Target, a bacterial P-II family nitrogen regulator: MELKKVVALVRGSVLEEVEERLRQLGVKGISVSHIKGYGEYTNLFKADRMTAHAKIEIFSEQSAVDEIVTAIIETAHCGIAGDGIVAVQPVDKVYRIRTKALIKPQEW

Starting design, a 78-residue minibinder: SENLSPEELLRVAEGYWEEIKVLAETFPQARERFEFKLDSLRSAYAEYSGSDDPDVRRVGRKDMYRLMRQAERLLAAQ

This is the structural model for those sequences.
């Protein structure tokens, strides 16, 4: 089974809608960090302007990644600079701390 | 309410989020979440009031109303 981490940077204003859309997809857990800054990933056309963005991190099996990425993009898309990015990274192993074990394929 | 100027929209929405923040002060871990809402609102205001690009202004306006409606729903649930 191939595991991935999805990392998204989205506008703060769309975070709640993205969270709700991911919940509706059955994504079992996400991590959210609030960031404020300017530059390369948060405001490409207004690099000297402070903006509020959220970072969303999701661990997933590869089979669900395209659906997750599509949902984030469709929900967060405004069509202007500063919409953010979505990246997908490989992950070797994901453990559940409570069980002290790898997360099983059927739990994804 | 959809016809507010950028400055009126900021004032109304900021007022709602400040009220929510005050109501939530008895729950300290909620404070950072509501500060982020205010930061998000101010970012959208900068787009709505400060851009020459009509698409950027449209998105900024939409985002400000989204945040204001979220605040209205939270206040109505009190």
């Amino acid at each position: 089974m191939e595991l991935k981490k999805v990392v998204a940077l989205v506008r703060g204003s769309v975070l709640e809608e993205v969270e709700e859309r991911l919940r509706q997809l059955g994504v079992k857990g996400i991590s959210v960090s609030h960031i404020k800054g300017y530059g390369e990933y948060t405001n490409l056309f207004k690099a000297d302007r402070m903006t509020a963005h959220a970072k969303i991190e999701i661990f997933s099996e590869q089979s669900a990644v395209d659906e997750i990425v599509t949902a984030i993009i469709e929900t967060a898309h405004c069509g202007i600079a500063g919409d953010g990015i979505v990246a997908v990274q490989p992950v070797d192993k994901v453990y559940r701390i409570r069980t002290k074990a790898l997360i099983k394929p059927q739990e994804w | 309410s959809e016809n507010l100027s950028p400055e009126e929209l900021l004032r109304v929405a900021e007022g709602y989020w400040e009220e929510i923040k005050v109501l939530a002060e008895t729950f300290p871990q909620a404070r950072e979440r509501f500060e982020f809402k205010l930061d998000s609102l101010r970012s959208a205001y900068a787009e709505y009031s400060g851009s020459d690009d009509p698409d950027v202004r449209r998105v900024g306006r939409k985002d400000m109303y989204r945040l204001m409606r979220q605040a209205e729903r939270l206040l109505a649930a009190q």

The site spans a short helical stretch of the target (G12 to E17), strand residues including R11, H34, K36 and T51 to A54, and loops bearing Y41, N43, F45, K46, C78 and I80. All structures and binding effects here are computed, not measured. Each variant alters the baseline, the best design so far, and every change is to a binder residue.

## Variant 1: R42→E, L67→T

This pair scores above the starting design, which the model cannot place reliably on the target. The binder now settles into a pose, with T67 on helix 3 grazing target S13 and E42 on helix 2 making no lasting contact. The charge reversal may suit a site with several basic residues, but the two effects cannot be separated. Both changes carry forward.

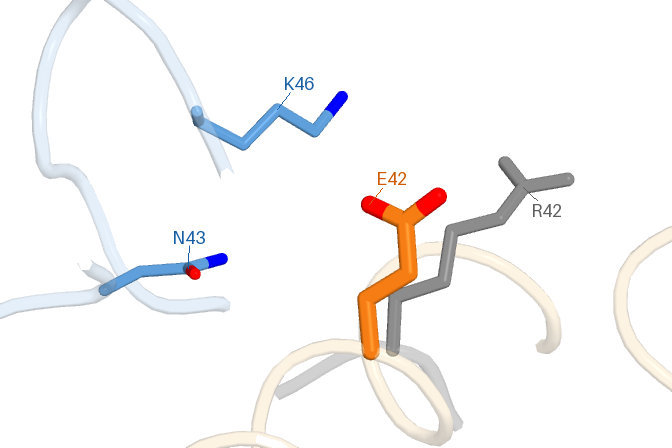
R42→E near target N43 and K46, with the old side chain gray, the new one orange and target residues blue. The close-ups each come from a single predicted structure, whose polar contacts are dashed; the description keeps to bonds found in a majority of the models.

## Variant 2: D55→L, V59→D

The variant comes out far behind in the prediction. In the baseline, helix 3 packs V59 against target C78 and I80, while D55 only brushes I80. The changes leave no reliable pose, plausibly because a carboxylate is costly against that nonpolar patch, though L55 may contribute.

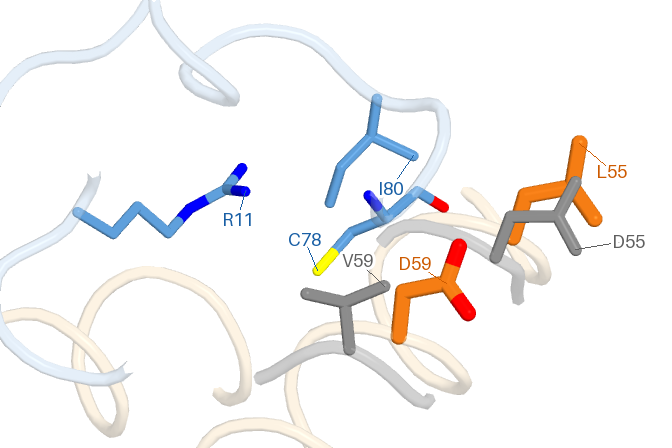
V59→D and D55→L with target R11, C78 and I80.

## Variant 3: K37→Y, D39→Y

These helix 2 changes score about level with the baseline. Salt bridges from K37 to target E16 and from D39 to target K36 give way to a light touch on E16 and packing on K36 and A52. Elsewhere, binder R33 and F36 gain contacts while V56 and Q70 lose some, so the effects may cancel. Neither tyrosine is kept.

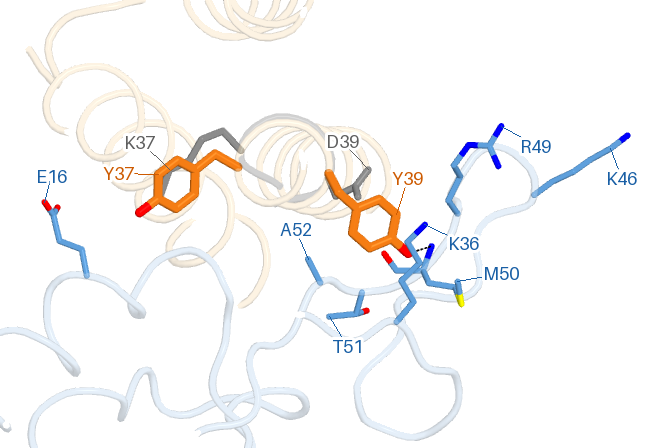
D39→Y and K37→Y with target residues including E16, K36 and A52.

## Variant 4: L74→R

Arginine here is expected to hurt. L74 has no regular target contact, yet the pose becomes uncertain without it. Contacts do not explain this; the leucine may support helix 3 within the binder's fold.

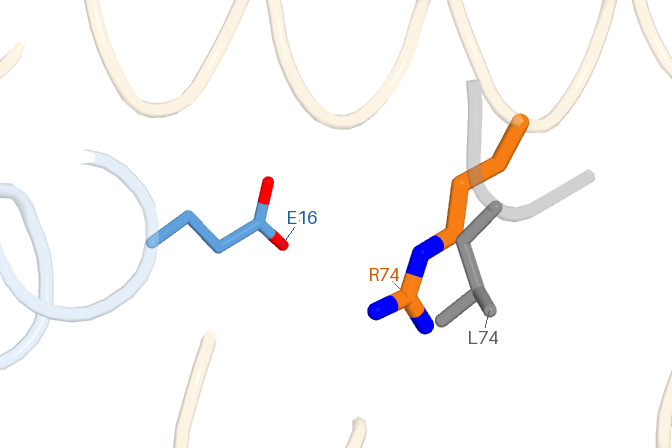
L74→R laid onto the baseline pose, with target E16.

## Variant 5: T67→H

Histidine scores below the baseline. Threonine just reaches target S13, whereas the histidine variant has no dependable pose. A rigid, polar ring may fit poorly against this part of the target helix.

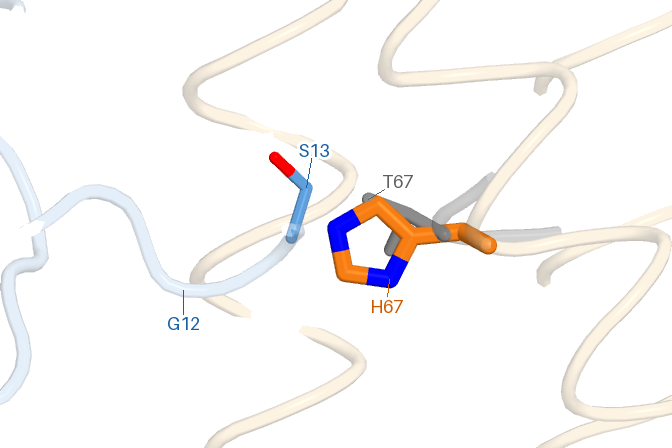
T67→H with target G12 and S13.

## Variant 6: F36→Q

The prediction puts this change far behind. F36 on helix 2 packs against target G12, H34, H53 and A54, where the small glycine and alanine probably leave room for a ring. Flexible, polar glutamine would fill that space poorly, and the model no longer finds a clear pose.

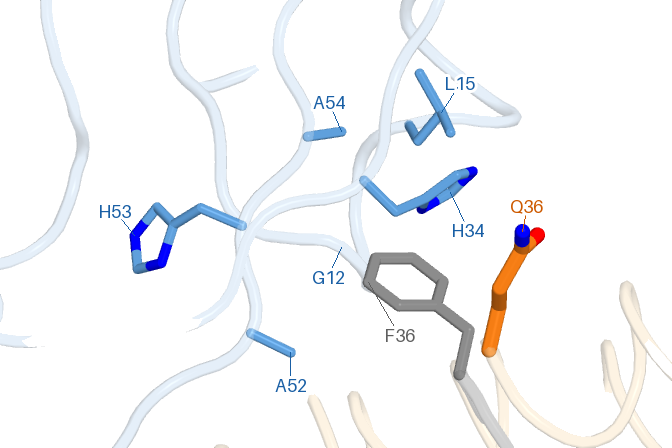
F36→Q with target G12, L15, H34 and A52 to A54.

## Variant 7: S43→D

Aspartate comes out ahead and joins the baseline. Like serine, it packs on target T51 and hydrogen-bonds to the backbone of A52, and binder F36 now also reaches A52. A carboxylate may be the better partner for that strand backbone, particularly in a basic neighborhood.

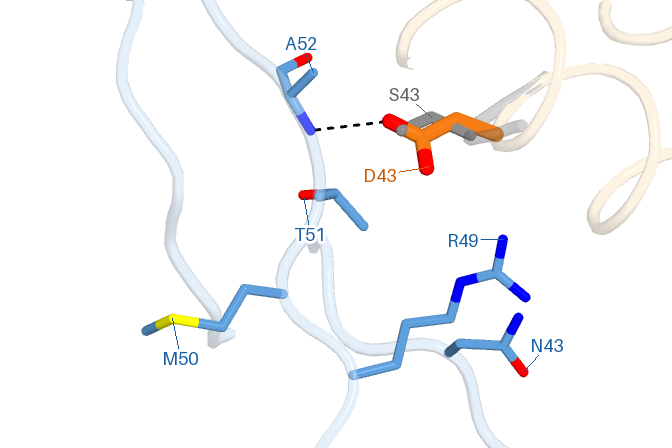
S43→D with target N43 and R49 to A52.

## Variant 8: R33→E, A46→G

Together these helix 2 changes are expected to help, and both are kept. Neither old residue holds a target contact; afterward E33 grazes target H34 and G46 still has none. Reduced positive charge or extra room near the target loop could matter, but the contacts do not settle it.

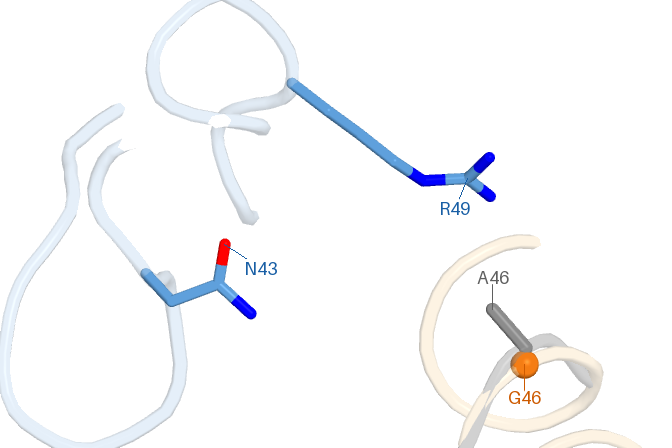
A46→G with target N43 and R49.

## Variant 9: F36→Q, D43→S

This combination scores far below the baseline. It removes the ring lying between target G12, H34 and A52 to A54, along with the carboxylate beside T51 and A52, and the pose dissolves. Variants 6 and 7 suggest that both changes cost something, with the ring the larger loss.

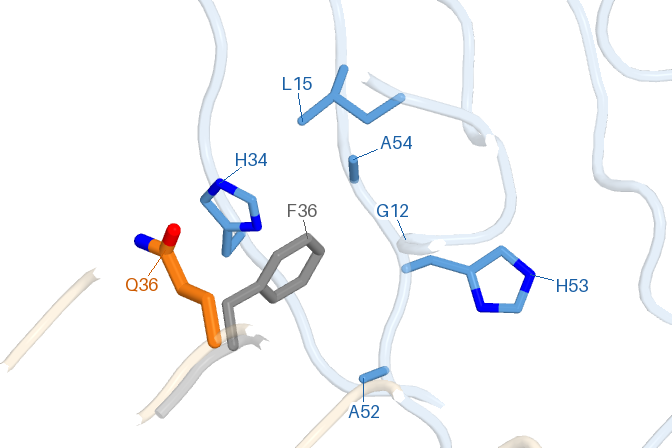
F36→Q with target G12, L15, H34 and A52 to A54.

## Variant 10: S40→W, R66→G

A large drop is predicted. S40 lightly touches target G12, S13 and A52, while R66 packs on S13 and forms a salt bridge with target E17. Tryptophan may crowd the interface, and glycine gives up the bridge and can weaken helix 3. Either could explain why no clear pose remains.

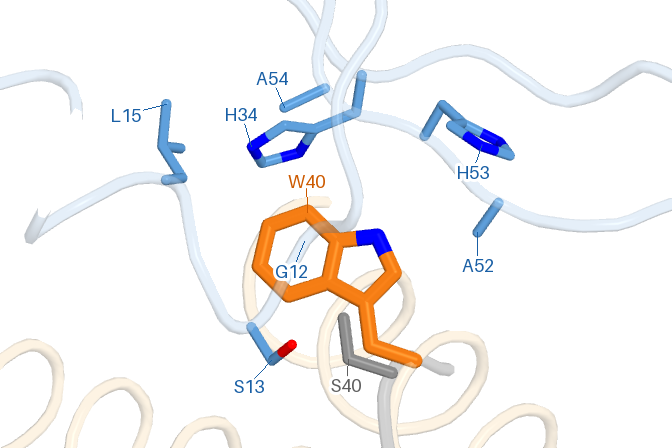
S40→W with target residues including G12, S13 and A52.

## Variant 11: F36→D, D43→E

The pair falls far behind in the prediction. Aspartate puts a charge where F36 packs between the target's helix and strands, and glutamate lengthens the side chain that bonds to target A52. Losing the ring could account for the unsettled pose, so E43 cannot be judged separately.

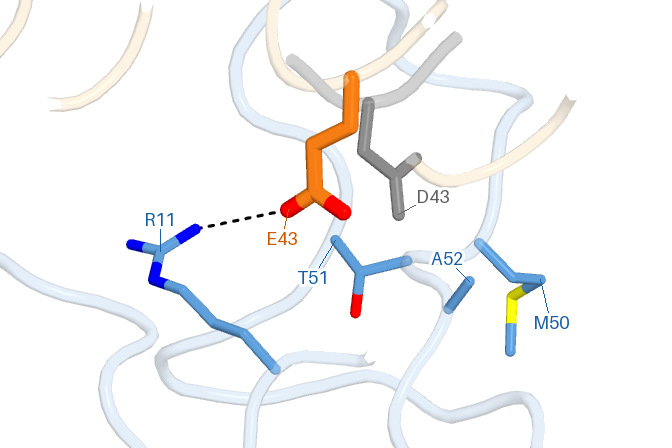
D43→E with target R11 and M50 to A52.

## Variant 12: E32→D, F36→Y

These conservative changes score far below the baseline. E32 only skims target H34, while F36 is surrounded by target residues, and the variant cannot be placed with confidence. Tyrosine's hydroxyl may not fit there, although the shorter D32 is not ruled out.

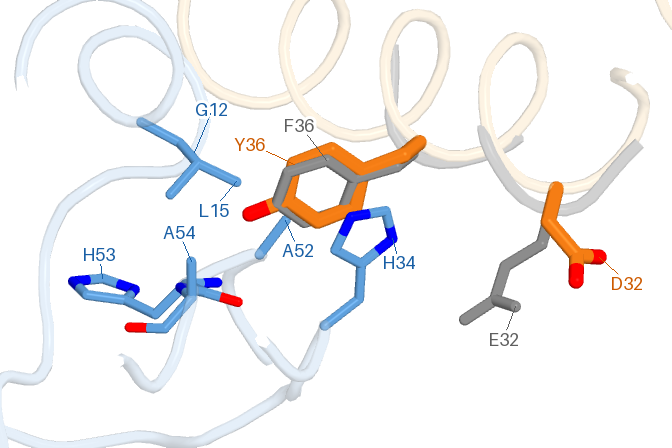
F36→Y and E32→D with target G12, L15, H34 and A52 to A54.

## Variant 13: T67→L

Restoring the original leucine is expected to help, and it stays. L67 packs on target S13, which threonine only grazed. Binder E32 also gains packing and a hydrogen bond with target H34, and S40 packs on G12. Leucine probably offers more reach than threonine and a more adaptable shape than histidine. In hindsight, R42→E is the likelier source of the first variant's gain.

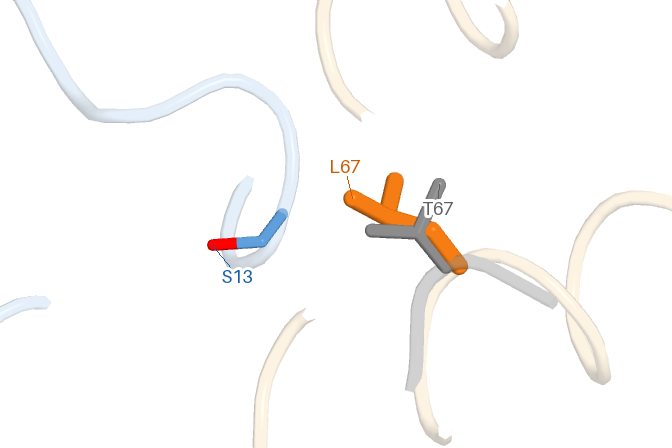
T67→L with target S13.

## Variant 14: W17→M, V59→F

This variant comes out far behind in the prediction. Neither residue at position 17, on helix 1, steadily touches the target. F59 keeps valine's packing on target C78 and I80 and adds R11, while binder D39 gains a salt bridge with target K46. These added contacts do not explain the drop.

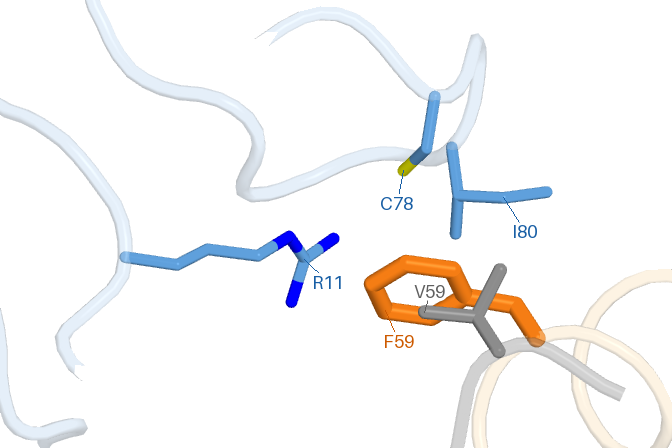
V59→F with target R11, C78 and I80.

## Variant 15: V59→F, E72→D

The two helix 3 changes score below the baseline. F59 meets target C78 and I80 as valine does, and position 72 stays out of contact. Two setbacks sharing F59 suggest that the ring is too bulky, though it is never tested alone.

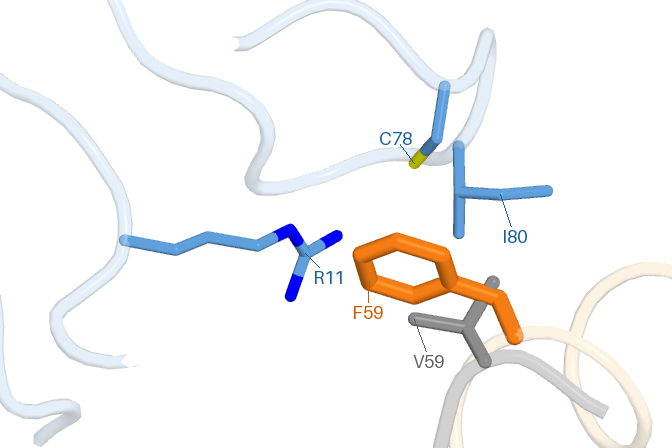
V59→F beside target R11, C78 and I80.

## Variant 16: W17→M, L75→A

The prediction puts this pair ahead, and both changes are kept. M17 packs on target F45, which W17 did not steadily reach, and binder E42 also gains packing there. Position 75 makes no contact before or after. Flexible methionine may accommodate the target's aromatic ring, though A75 could act indirectly. The result also points toward F59 as the problem in variant 14.

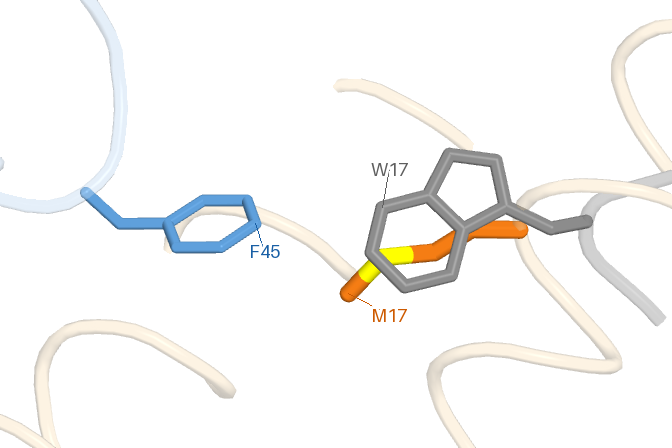
W17→M with target F45.

## Variant 17: E33→T, K37→R

These changes are expected to hurt. T33 grazes target H34 as glutamate did, and R37 preserves the salt bridge with target E16, but binder M17 loses its packing on target F45. A subtle shift in pose may be responsible, and neither change can be singled out.

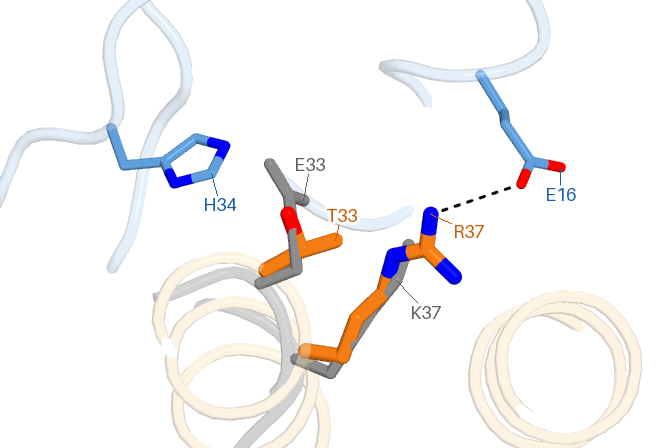
K37→R and E33→T with target E16 and H34.

## The final design

Variant 16 is the best overall and scores far above the start, with a confidently predicted interface. It carries W17→M, R33→E, R42→E, S43→D, A46→G and L75→A.

Final sequence: SENLSPEELLRVAEGYMEEIKVLAETFPQAREEFEFKLDSLEDAYGEYSGSDDPDVRRVGRKDMYRLMRQAERLAAAQ

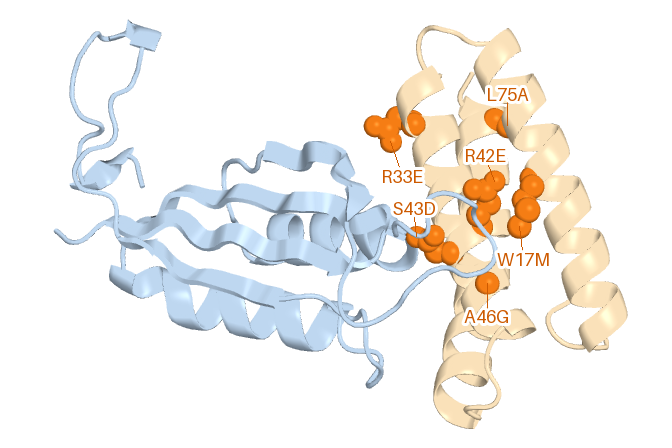
The final complex, with the target pale blue, the binder pale orange and side chains that differ from the start as orange spheres.

## What the target wants

The predictions favor a helix 2 anchored by phenylalanine at binder position 36, against target G12, H34 and A52 to A54. They also favor aspartate at 43, which in the final model bonds to the target's A52 backbone and N43 and pairs with K46. Binder M17, E42 and Y45 pack on target F45. On helix 3, aliphatic side chains fit best among those tried: valine at 59 on target C78 and I80, and leucine at 67 on S13.

Complementary charges surround this packing in the model. Binder D39 and E47 pair with target K36 and R11, while binder K37 and R73 meet target E16 and binder R66 meets target E17. Not every bridge appears essential, since tyrosines at 37 and 39 together score about the same.

The predictions argue most clearly against replacing F36, and also against histidine at 67 and arginine at 74. Evidence from paired changes adds caution about charge or bulk at 59, a large residue at 40 and glycine at 66.